User: A lone aspartate sits among the arginines and hydrophobic residues of a site on the clostridial UPF0102 protein E7326_03090. How does this nanobody meet it?

Target: MSGSDIVRVGLLGEMIALAALRRKGMKLVCRRYRGGSGEIDLVMQDGKTLVFTEVKYRPMGRVGDGLHAVMQDKRRRLRSAAAHYLAAHPGQLADVRFDCVEVTRAGIRHVKNAF

Starting nanobody: QVQLVESGGGLVQAGGSLRLSCAVSGRLSDNYATGWFRQAPGKEREFVATIADFADRTLYADSVKGRFTISRDTAKNMVFLQMNSLKIEDTALYYCAVREADNFGLLRDAEDAAYWGQGTQVTVSS

Structure prediction before any mutation:
């Protein structure tokens, strides 16, 4: 798989997640926000709630005892980026939530308050 | 049961300072916002300041902005209100309150509070 194909696969997963969230009535605020020590794949508005969203594209077969440690590091980095976002938008008074959208061959799974 | 215990109130001269404390104990949800409200005699309870359980995001009433600072010690489940440059108009019963939610939020509206403390009196004299 070339580097171009890997990037296109990542963008596809993000596009699928965005479409699914929009079907639920959520609105896109921005994509791929970078700040602090991390990045936020999708910043969404769900009614009065600002949602910092991680998109997981599960290409299959990944198993490991290290998955828990990876999730904790991702949580920390996601929260760091979200804190940076809020500091840069001091007028934002919304409640905030951290969601995960898993995109697999079996479908899409949206987990609220995943982090 | 969740309990809120305020302390640090008292009598102070105008221009002086006080630090209020709120100890939060009991069964707590994973996420909650803490806020301070106050009620002067003959007036409705009004919002003073709030701090979220994420990124220490804070919000202040315009009347106290720049003079009051809310902070928290997450290890001890304590929230503080540092009140500087006190005015006679700051005289009130100060309440600590908690909003429980699945989200990381702010507590701006008294109606969203799940629990209240007993209040601590702050009296500012000339």
């Amino acid at each position: 798989m070339s580097g171009s194909d890997i990037v296109r696969v990542g963008l596809l997963g993000e596009m699928i997640a965005l479409a699914a969230l929009r079907r639920k009535g959520m609105k896109l605020v921005c994509r791929r926000y970078r700040g602090g020590s991390g990045e936020i794949d999708l910043v969404m508005q769900d009614g009065k709630t600002l949602v910092f969203t991680e998109v997981k594209y599960r290409p299959m077969g990944r198993v490991g005892d290290g998955l828990h440690a990876v999730m904790q590091d991702k949580r920390r980095r996601l929260r760091s980026a979200a804190a940076h976002y809020l500091a840069a938008h001091p007028g934002q008074l919304a409640d905030v939530r951290f969601d995960c959208v898993e995109v697999t061959r079996a479908g899409i799974r949206h987990v609220k308050n995943a982090f | 049961q969740v309990q809120l215990v305020e302390s640090g109130g008292g009598l102070v001269q105008a221009g002086g300072s006080l630090r209020l404390s709120c100890a939060v104990s009991g069964r707590l949800s994973d996420n909650y916002a803490t806020g301070w409200f106050r009620q002067a005699p003959g007036k409705e309870r009004e919002f003073v300041a709030t701090i979220a359980d994420f990124a220490d995001r804070t919000l202040y009433a315009d009347s106290v902005k720049g003079r009051f600072t809310i902070s928290r010690d997450t290890a001890k489940n304590m929230v503080f209100l540092q009140m500087n440059s006190l005015k006679i108009e700051d005289t009130a019963l100060y309440y600590c309150a908690v909003r429980e939610a699945d989200n990381f939020g702010l507590l701006r509206d008294a109606e969203d509070a799940a629990y209240w403390g007993q209040g601590t009196q702050v009296t500012v004299s000339s």

Expert: The structures and binding effects here are all predicted, not measured. Numbering runs sequentially along each chain, without an antibody scheme.

In the nanobody's CDR3, Arg99 forms a salt bridge with that aspartate, Asp95, while Phe104 lies against a target strand. In CDR2, Phe54 rests between that strand and a helix. This design is our first baseline.

User: Phe104 contacts target Arg79, Val96 and Phe98, with a backbone hydrogen bond to Val96. Is Phe104Ser likely to gain or lose affinity?

Expert: Likely to lose a great deal. The mutant has no reliable placement, probably because serine cannot replace the ring's hydrophobic surface.

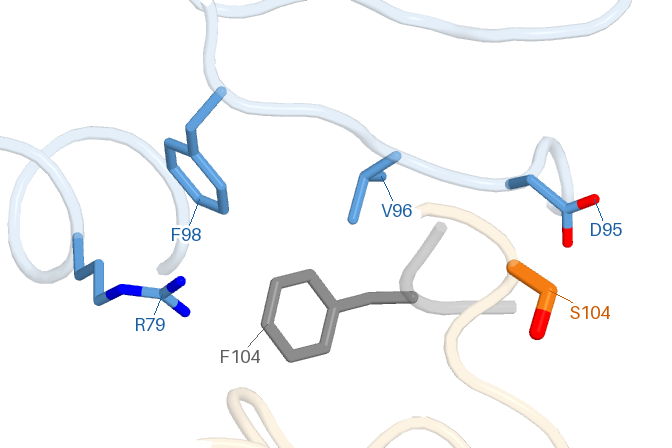
Phe104Ser beside target Arg79, Val96 and Phe98, with the old side chain gray, the new orange and target residues blue. Here and below, any dashes link polar atoms that lie close in one sampled model; the text goes by what most predictions agree on, which may be fewer bonds.

User: Asp102 grazes target Asn113. Does Asp102Pro leave affinity intact?

Expert: No, predicted affinity drops sharply, and no convincing complex forms. So slight a contact doesn't explain the loss.

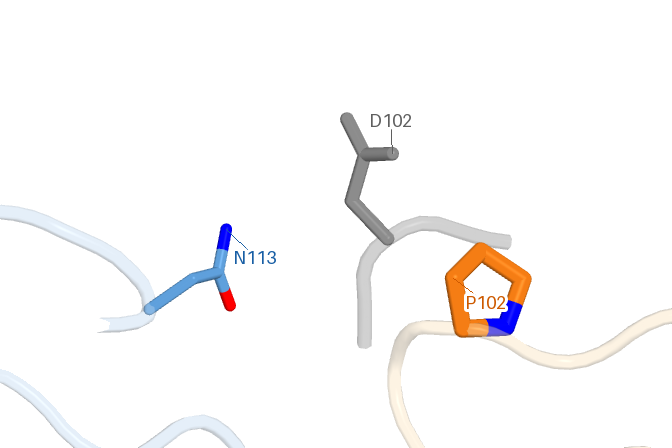
Asp102Pro beside target Asn113.

User: Glu100 has no stable target contact. How does Glu100Gln together with Asp102Pro rank against the baseline?

Expert: Above it in predicted binding, so both changes carry forward. Gln100 makes no lasting contact, and Pro102 only brushes target Asn113. Glutamine appears to make the proline acceptable, though the contacts don't show how.

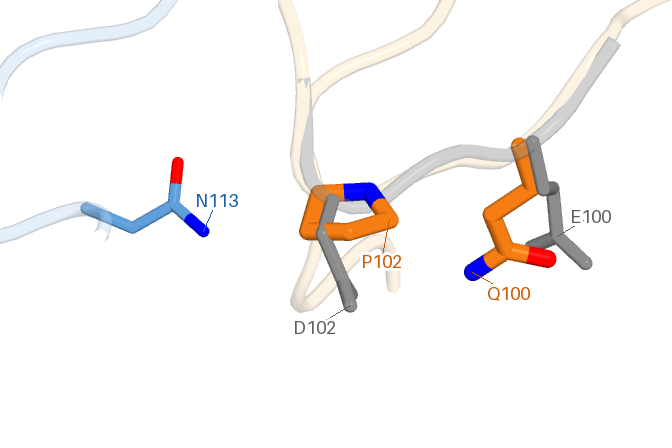
Glu100Gln and Asp102Pro with target Asn113.

User: Ala55 touches target Ala83, while Arg57 lies against target Leu86 and hydrogen-bonds to the Ala94 backbone. What would you expect from Ala55Tyr with Arg57Met?

Expert: Expect much weaker binding, with no dependable docking. Tyrosine may crowd the helix, and methionine cannot donate that hydrogen bond, but their effects aren't separated.

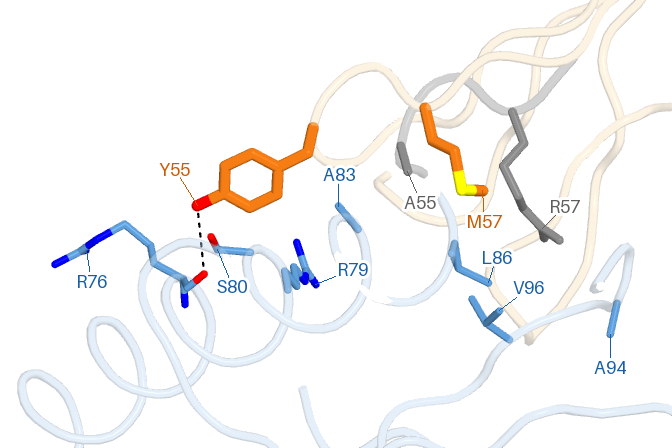
Ala55Tyr and Arg57Met near target Ala83, Leu86 and Ala94.

User: Neither Ala101 nor Ala110 steadily touches the target. Would Ala101Ser with Ala110Glu compromise the hold?

Expert: Unlikely; the hold is predicted to tighten, and both join the baseline. Ser101 now lightly touches target Asp95, a plausible neighbour for a hydroxyl, while Glu110 finds no partner. This mutant alone cannot assign the credit.

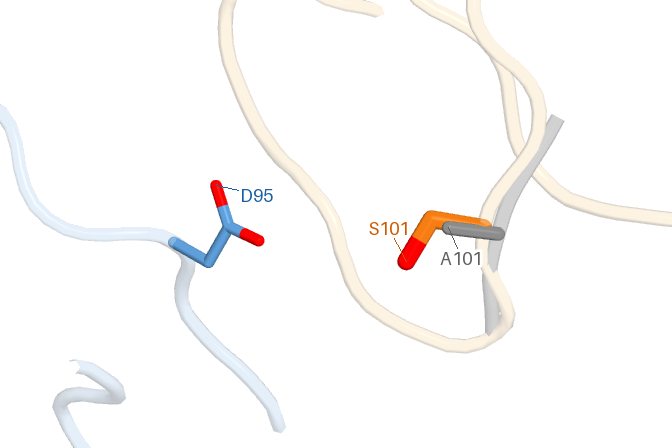
Ala101Ser beside target Asp95.

User: Arg99 makes the salt bridge to target Asp95. Should Arg99Leu gain or lose affinity?

Expert: It is predicted to lose heavily. Leu99 has no stable contact, and nanobody Leu106 leaves target Leu93, although Phe54 picks up target Val96. The charge pair probably anchors CDR3.

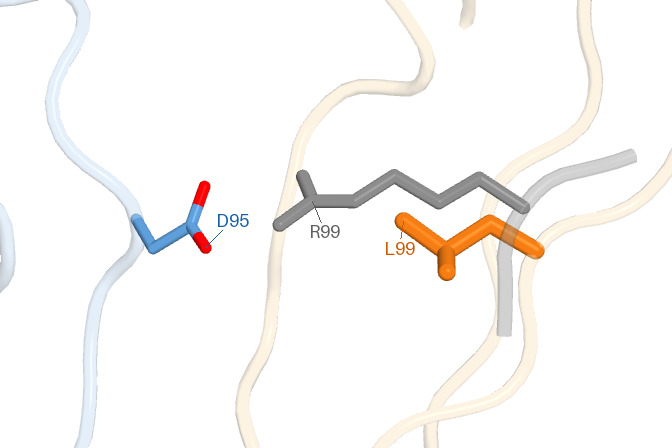
Arg99Leu beside target Asp95.

User: Phe54 contacts target Arg79, Ala82, Ala83, Leu86 and Phe98, and Ala55 touches target Ala83. Does affinity survive Phe54Leu with Ala55Phe?

Expert: No, computed affinity drops. Leu54 keeps only target Phe98, while Phe55 takes over the helix contacts. Arg57 loses its bond to target Ala94, and Phe104 its packing against target Val96. Moving the ring along the loop seems to disturb the surrounding fit.

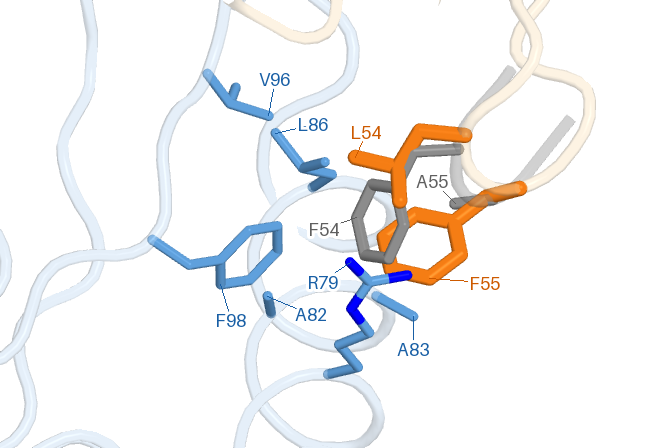
Phe54Leu and Ala55Phe among target Arg79, Ala83, Leu86 and Phe98.

User: Phe54 spans helix and strand, and Ser101 skims target Asp95. Where does Phe54His with Ser101Arg rank?

Expert: Far below the baseline in predicted binding, without a settled position on the target. Histidine may be too polar for that patch, or arginine too large for its spot.

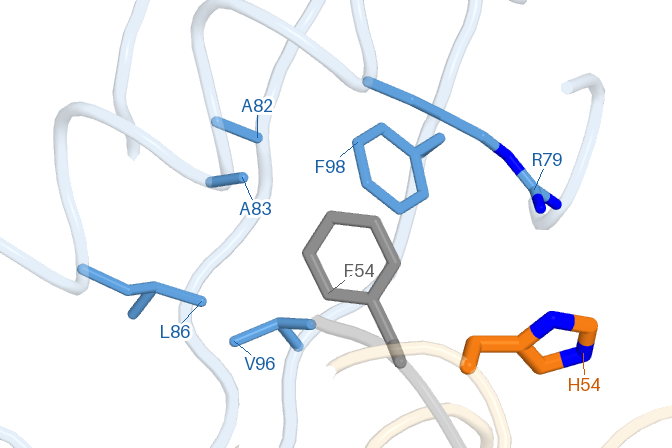
Phe54His, laid onto the earlier design's pose, among target Arg79, Leu86 and Phe98.

User: Asn103 rests against target Asp95. What should I expect from Asn103Glu plus Phe54Leu at the helix?

Expert: Expect far weaker binding. Leu54 reaches only target Leu86 and Phe98, although Phe104 gains target Arg79. Glu103 contacts target Thr49, Asp95 and Arg97, putting two negative charges together. Repulsion and reduced packing could both contribute.

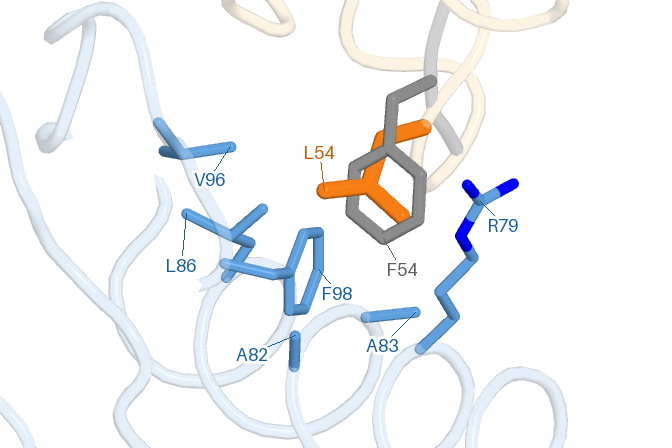
Phe54Leu among target Arg79, Ala83, Leu86 and Phe98.

User: Leu59 leans on target Leu93. Would Leu59Tyr loosen the hold?

Expert: Unlikely; the modelled hold stays about the same, so the baseline keeps leucine. Tyr59 still meets target Leu93, and Phe104 gains target Arg79. Either side chain apparently offers enough nonpolar surface.

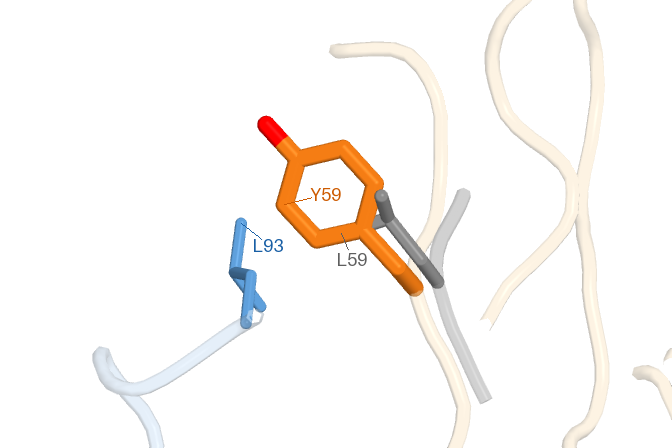
Leu59Tyr beside target Leu93.

User: The baseline's Phe104 covers target Val96 and Phe98 and pairs with the Val96 backbone. Is Phe104Asn likely to gain or lose affinity?

Expert: A large loss is predicted, with no trustworthy bound arrangement. Asparagine, like serine, could still make the backbone bond, which suggests the ring's packing is what holds this segment down.

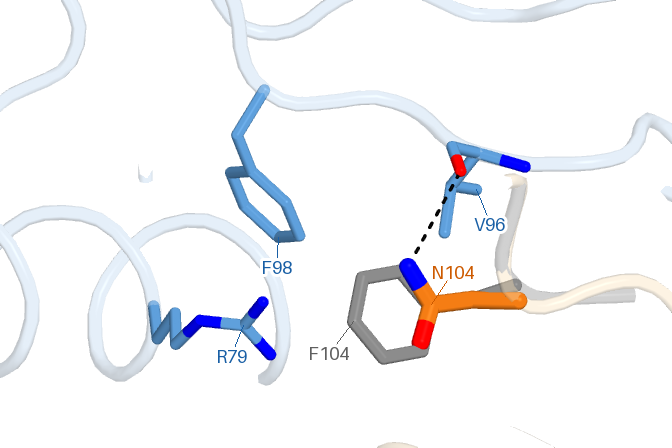
Phe104Asn near target Arg79, Val96 and Phe98.

User: Glu110 has no regular partner on the target. Does reverting it with Glu110Ala leave affinity intact?

Expert: Yes, predicted affinity is essentially intact, and alanine makes no stable contact either. That points to Ser101 as the source of their joint gain. The baseline retains Glu110.

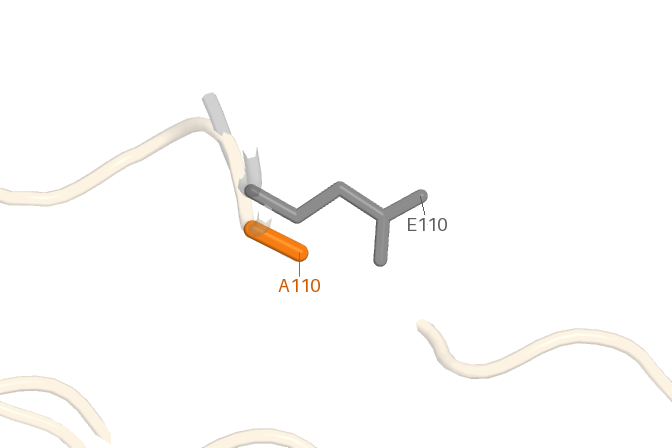
Glu110Ala, with no target residue close enough to draw.

User: Ser101 and Pro102 just reach target Asp95 and Asn113, respectively. How does Ser101Thr with Pro102Glu rank?

Expert: Below the baseline in computed binding. Both faint contacts persist, so they don't explain it. Added branching or the loss of proline's rigidity might alter the loop's shape.

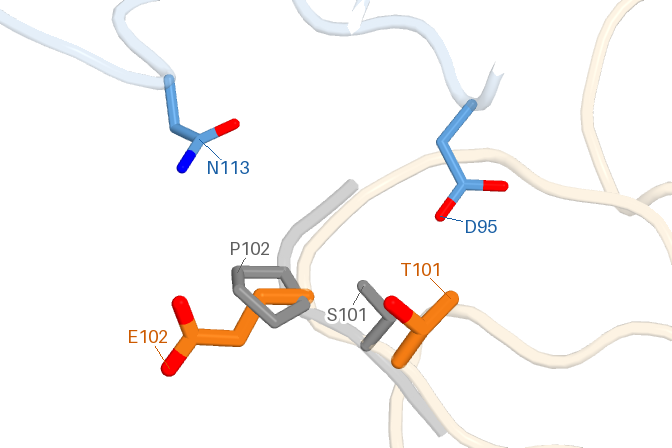
Ser101Thr and Pro102Glu with target Asp95 and Asn113.

User: Leu106 sits against target Leu93. What would you expect from Leu106Phe?

Expert: Expect stronger binding, and Phe106 enters the baseline. It also meets target Leu93, which the broader ring may cover better. The gain comes despite Arg57 losing its hydrogen bond to target Ala94.

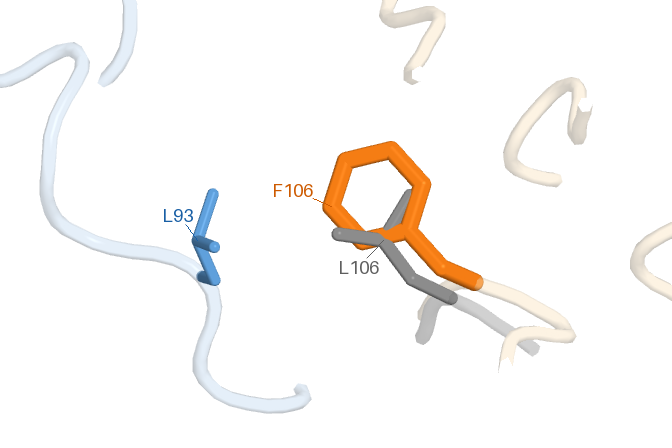
Leu106Phe beside target Leu93.

User: Asp112 makes no lasting target contact. Would Asp112Glu compromise the hold?

Expert: Unlikely; the predicted hold is about the same. Glutamate keeps the charge and likewise finds no partner, which may be why. Asp112 stays.

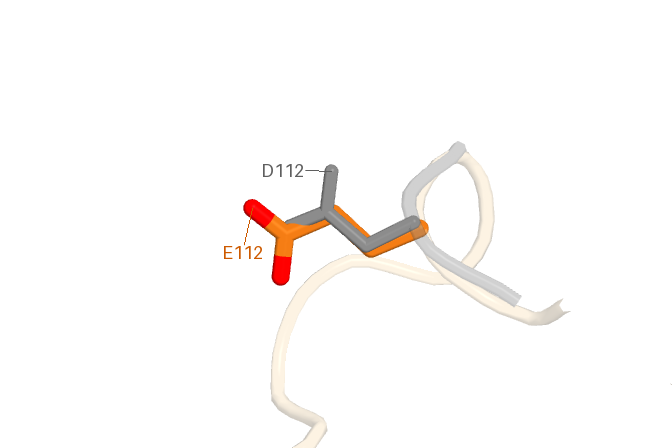
Asp112Glu, with no target residue near enough to show.

User: Asp53 also lacks a stable target contact. Does Asp53Val stand to gain or lose affinity?

Expert: It is predicted to lose. Valine doesn't engage the target either, so contacts offer no explanation. Aspartate might help shape the loop that presents Phe54.

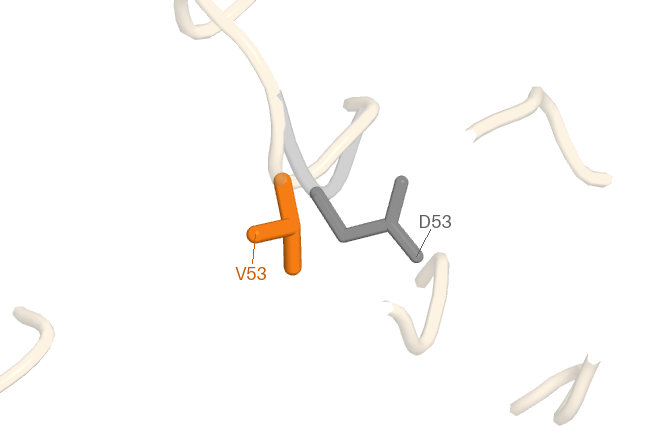
Asp53Val, with no target residue in drawing range.

User: In CDR1, neither Tyr32 nor Thr34 consistently touches the target. Does Tyr32Arg with Thr34Val preserve affinity?

Expert: Yes, modelled affinity roughly holds, and the baseline is unchanged. Neither new residue engages the target, which probably explains the tolerance.

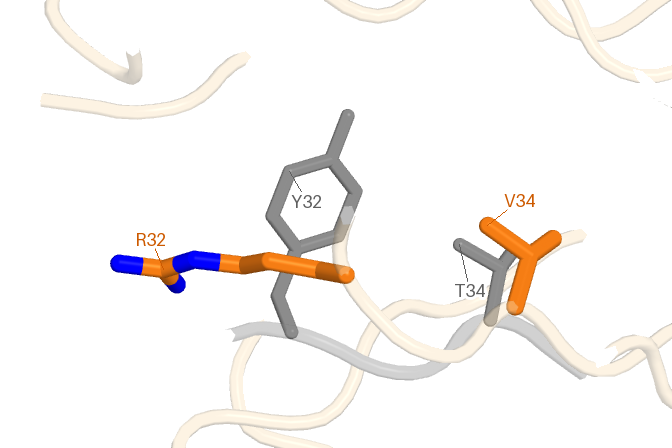
Tyr32Arg and Thr34Val, with no target residue close enough to appear.

User: Arg57 now touches target Leu86 and bonds to the Gln92 backbone, while Arg99 pairs with target Asp95. Where does Arg57Tyr with Arg99Glu rank?

Expert: Far below the baseline in predicted binding, and no credible complex emerges. Glutamate would plausibly repel target Asp95, and tyrosine may not reproduce the backbone bond. Their shares are unknown.

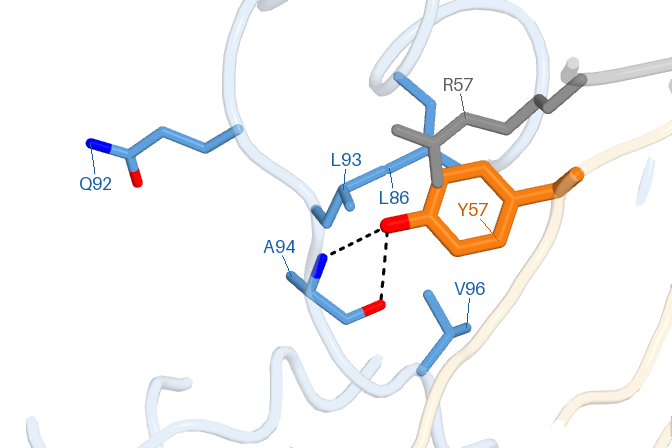
Arg57Tyr near target Leu86, Gln92 and Ala94.

User: Which design is best overall?

Expert: The one carrying Glu100Gln, Ala101Ser, Asp102Pro, Leu106Phe and Ala110Glu. It is predicted to bind far better than the start, with a confidently modelled interface.

Final nanobody: QVQLVESGGGLVQAGGSLRLSCAVSGRLSDNYATGWFRQAPGKEREFVATIADFADRTLYADSVKGRFTISRDTAKNMVFLQMNSLKIEDTALYYCAVRQSPNFGFLRDEEDAAYWGQGTQVTVSS

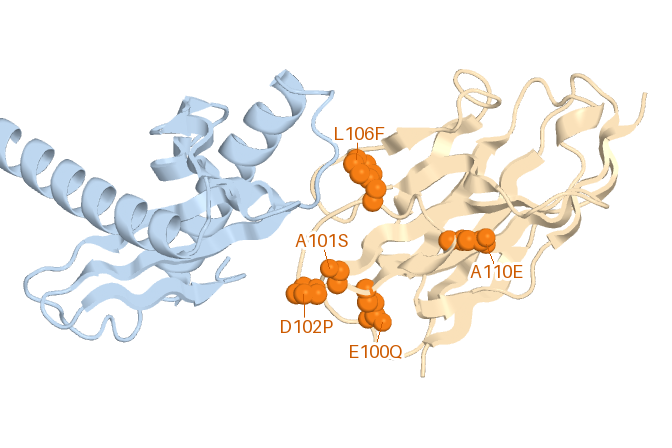
The final complex, with the target pale blue, the nanobody pale orange and side chains that differ from the start as orange spheres.

User: What does this target want from a binder?

Expert: The predictions favor two aromatic anchors and a charge pair. Binder Phe54 spans the target's helix and Phe98, binder Phe104 covers target Val96 and Phe98 while pairing with the strand's backbone, and binder Arg99 meets target Asp95.

Around them, binder Arg57 reaches target Leu86 and the backbone of the following loop. Target Leu93 is met by binder Arg108 and by hydrophobic side chains at 59, where leucine or tyrosine serves, and 106, where phenylalanine is preferred to leucine. The predictions also favor binder Asp53, Ser101, and Pro102 accompanied by Gln100, despite their little or no contact.

They argue against small polar residues at binder position 104 and against removing the positive charge at 99. Less certainly, because these changes came in pairs, they disfavor replacing Phe54 or Arg57, adding bulk at 55, or placing an acid beside target Asp95.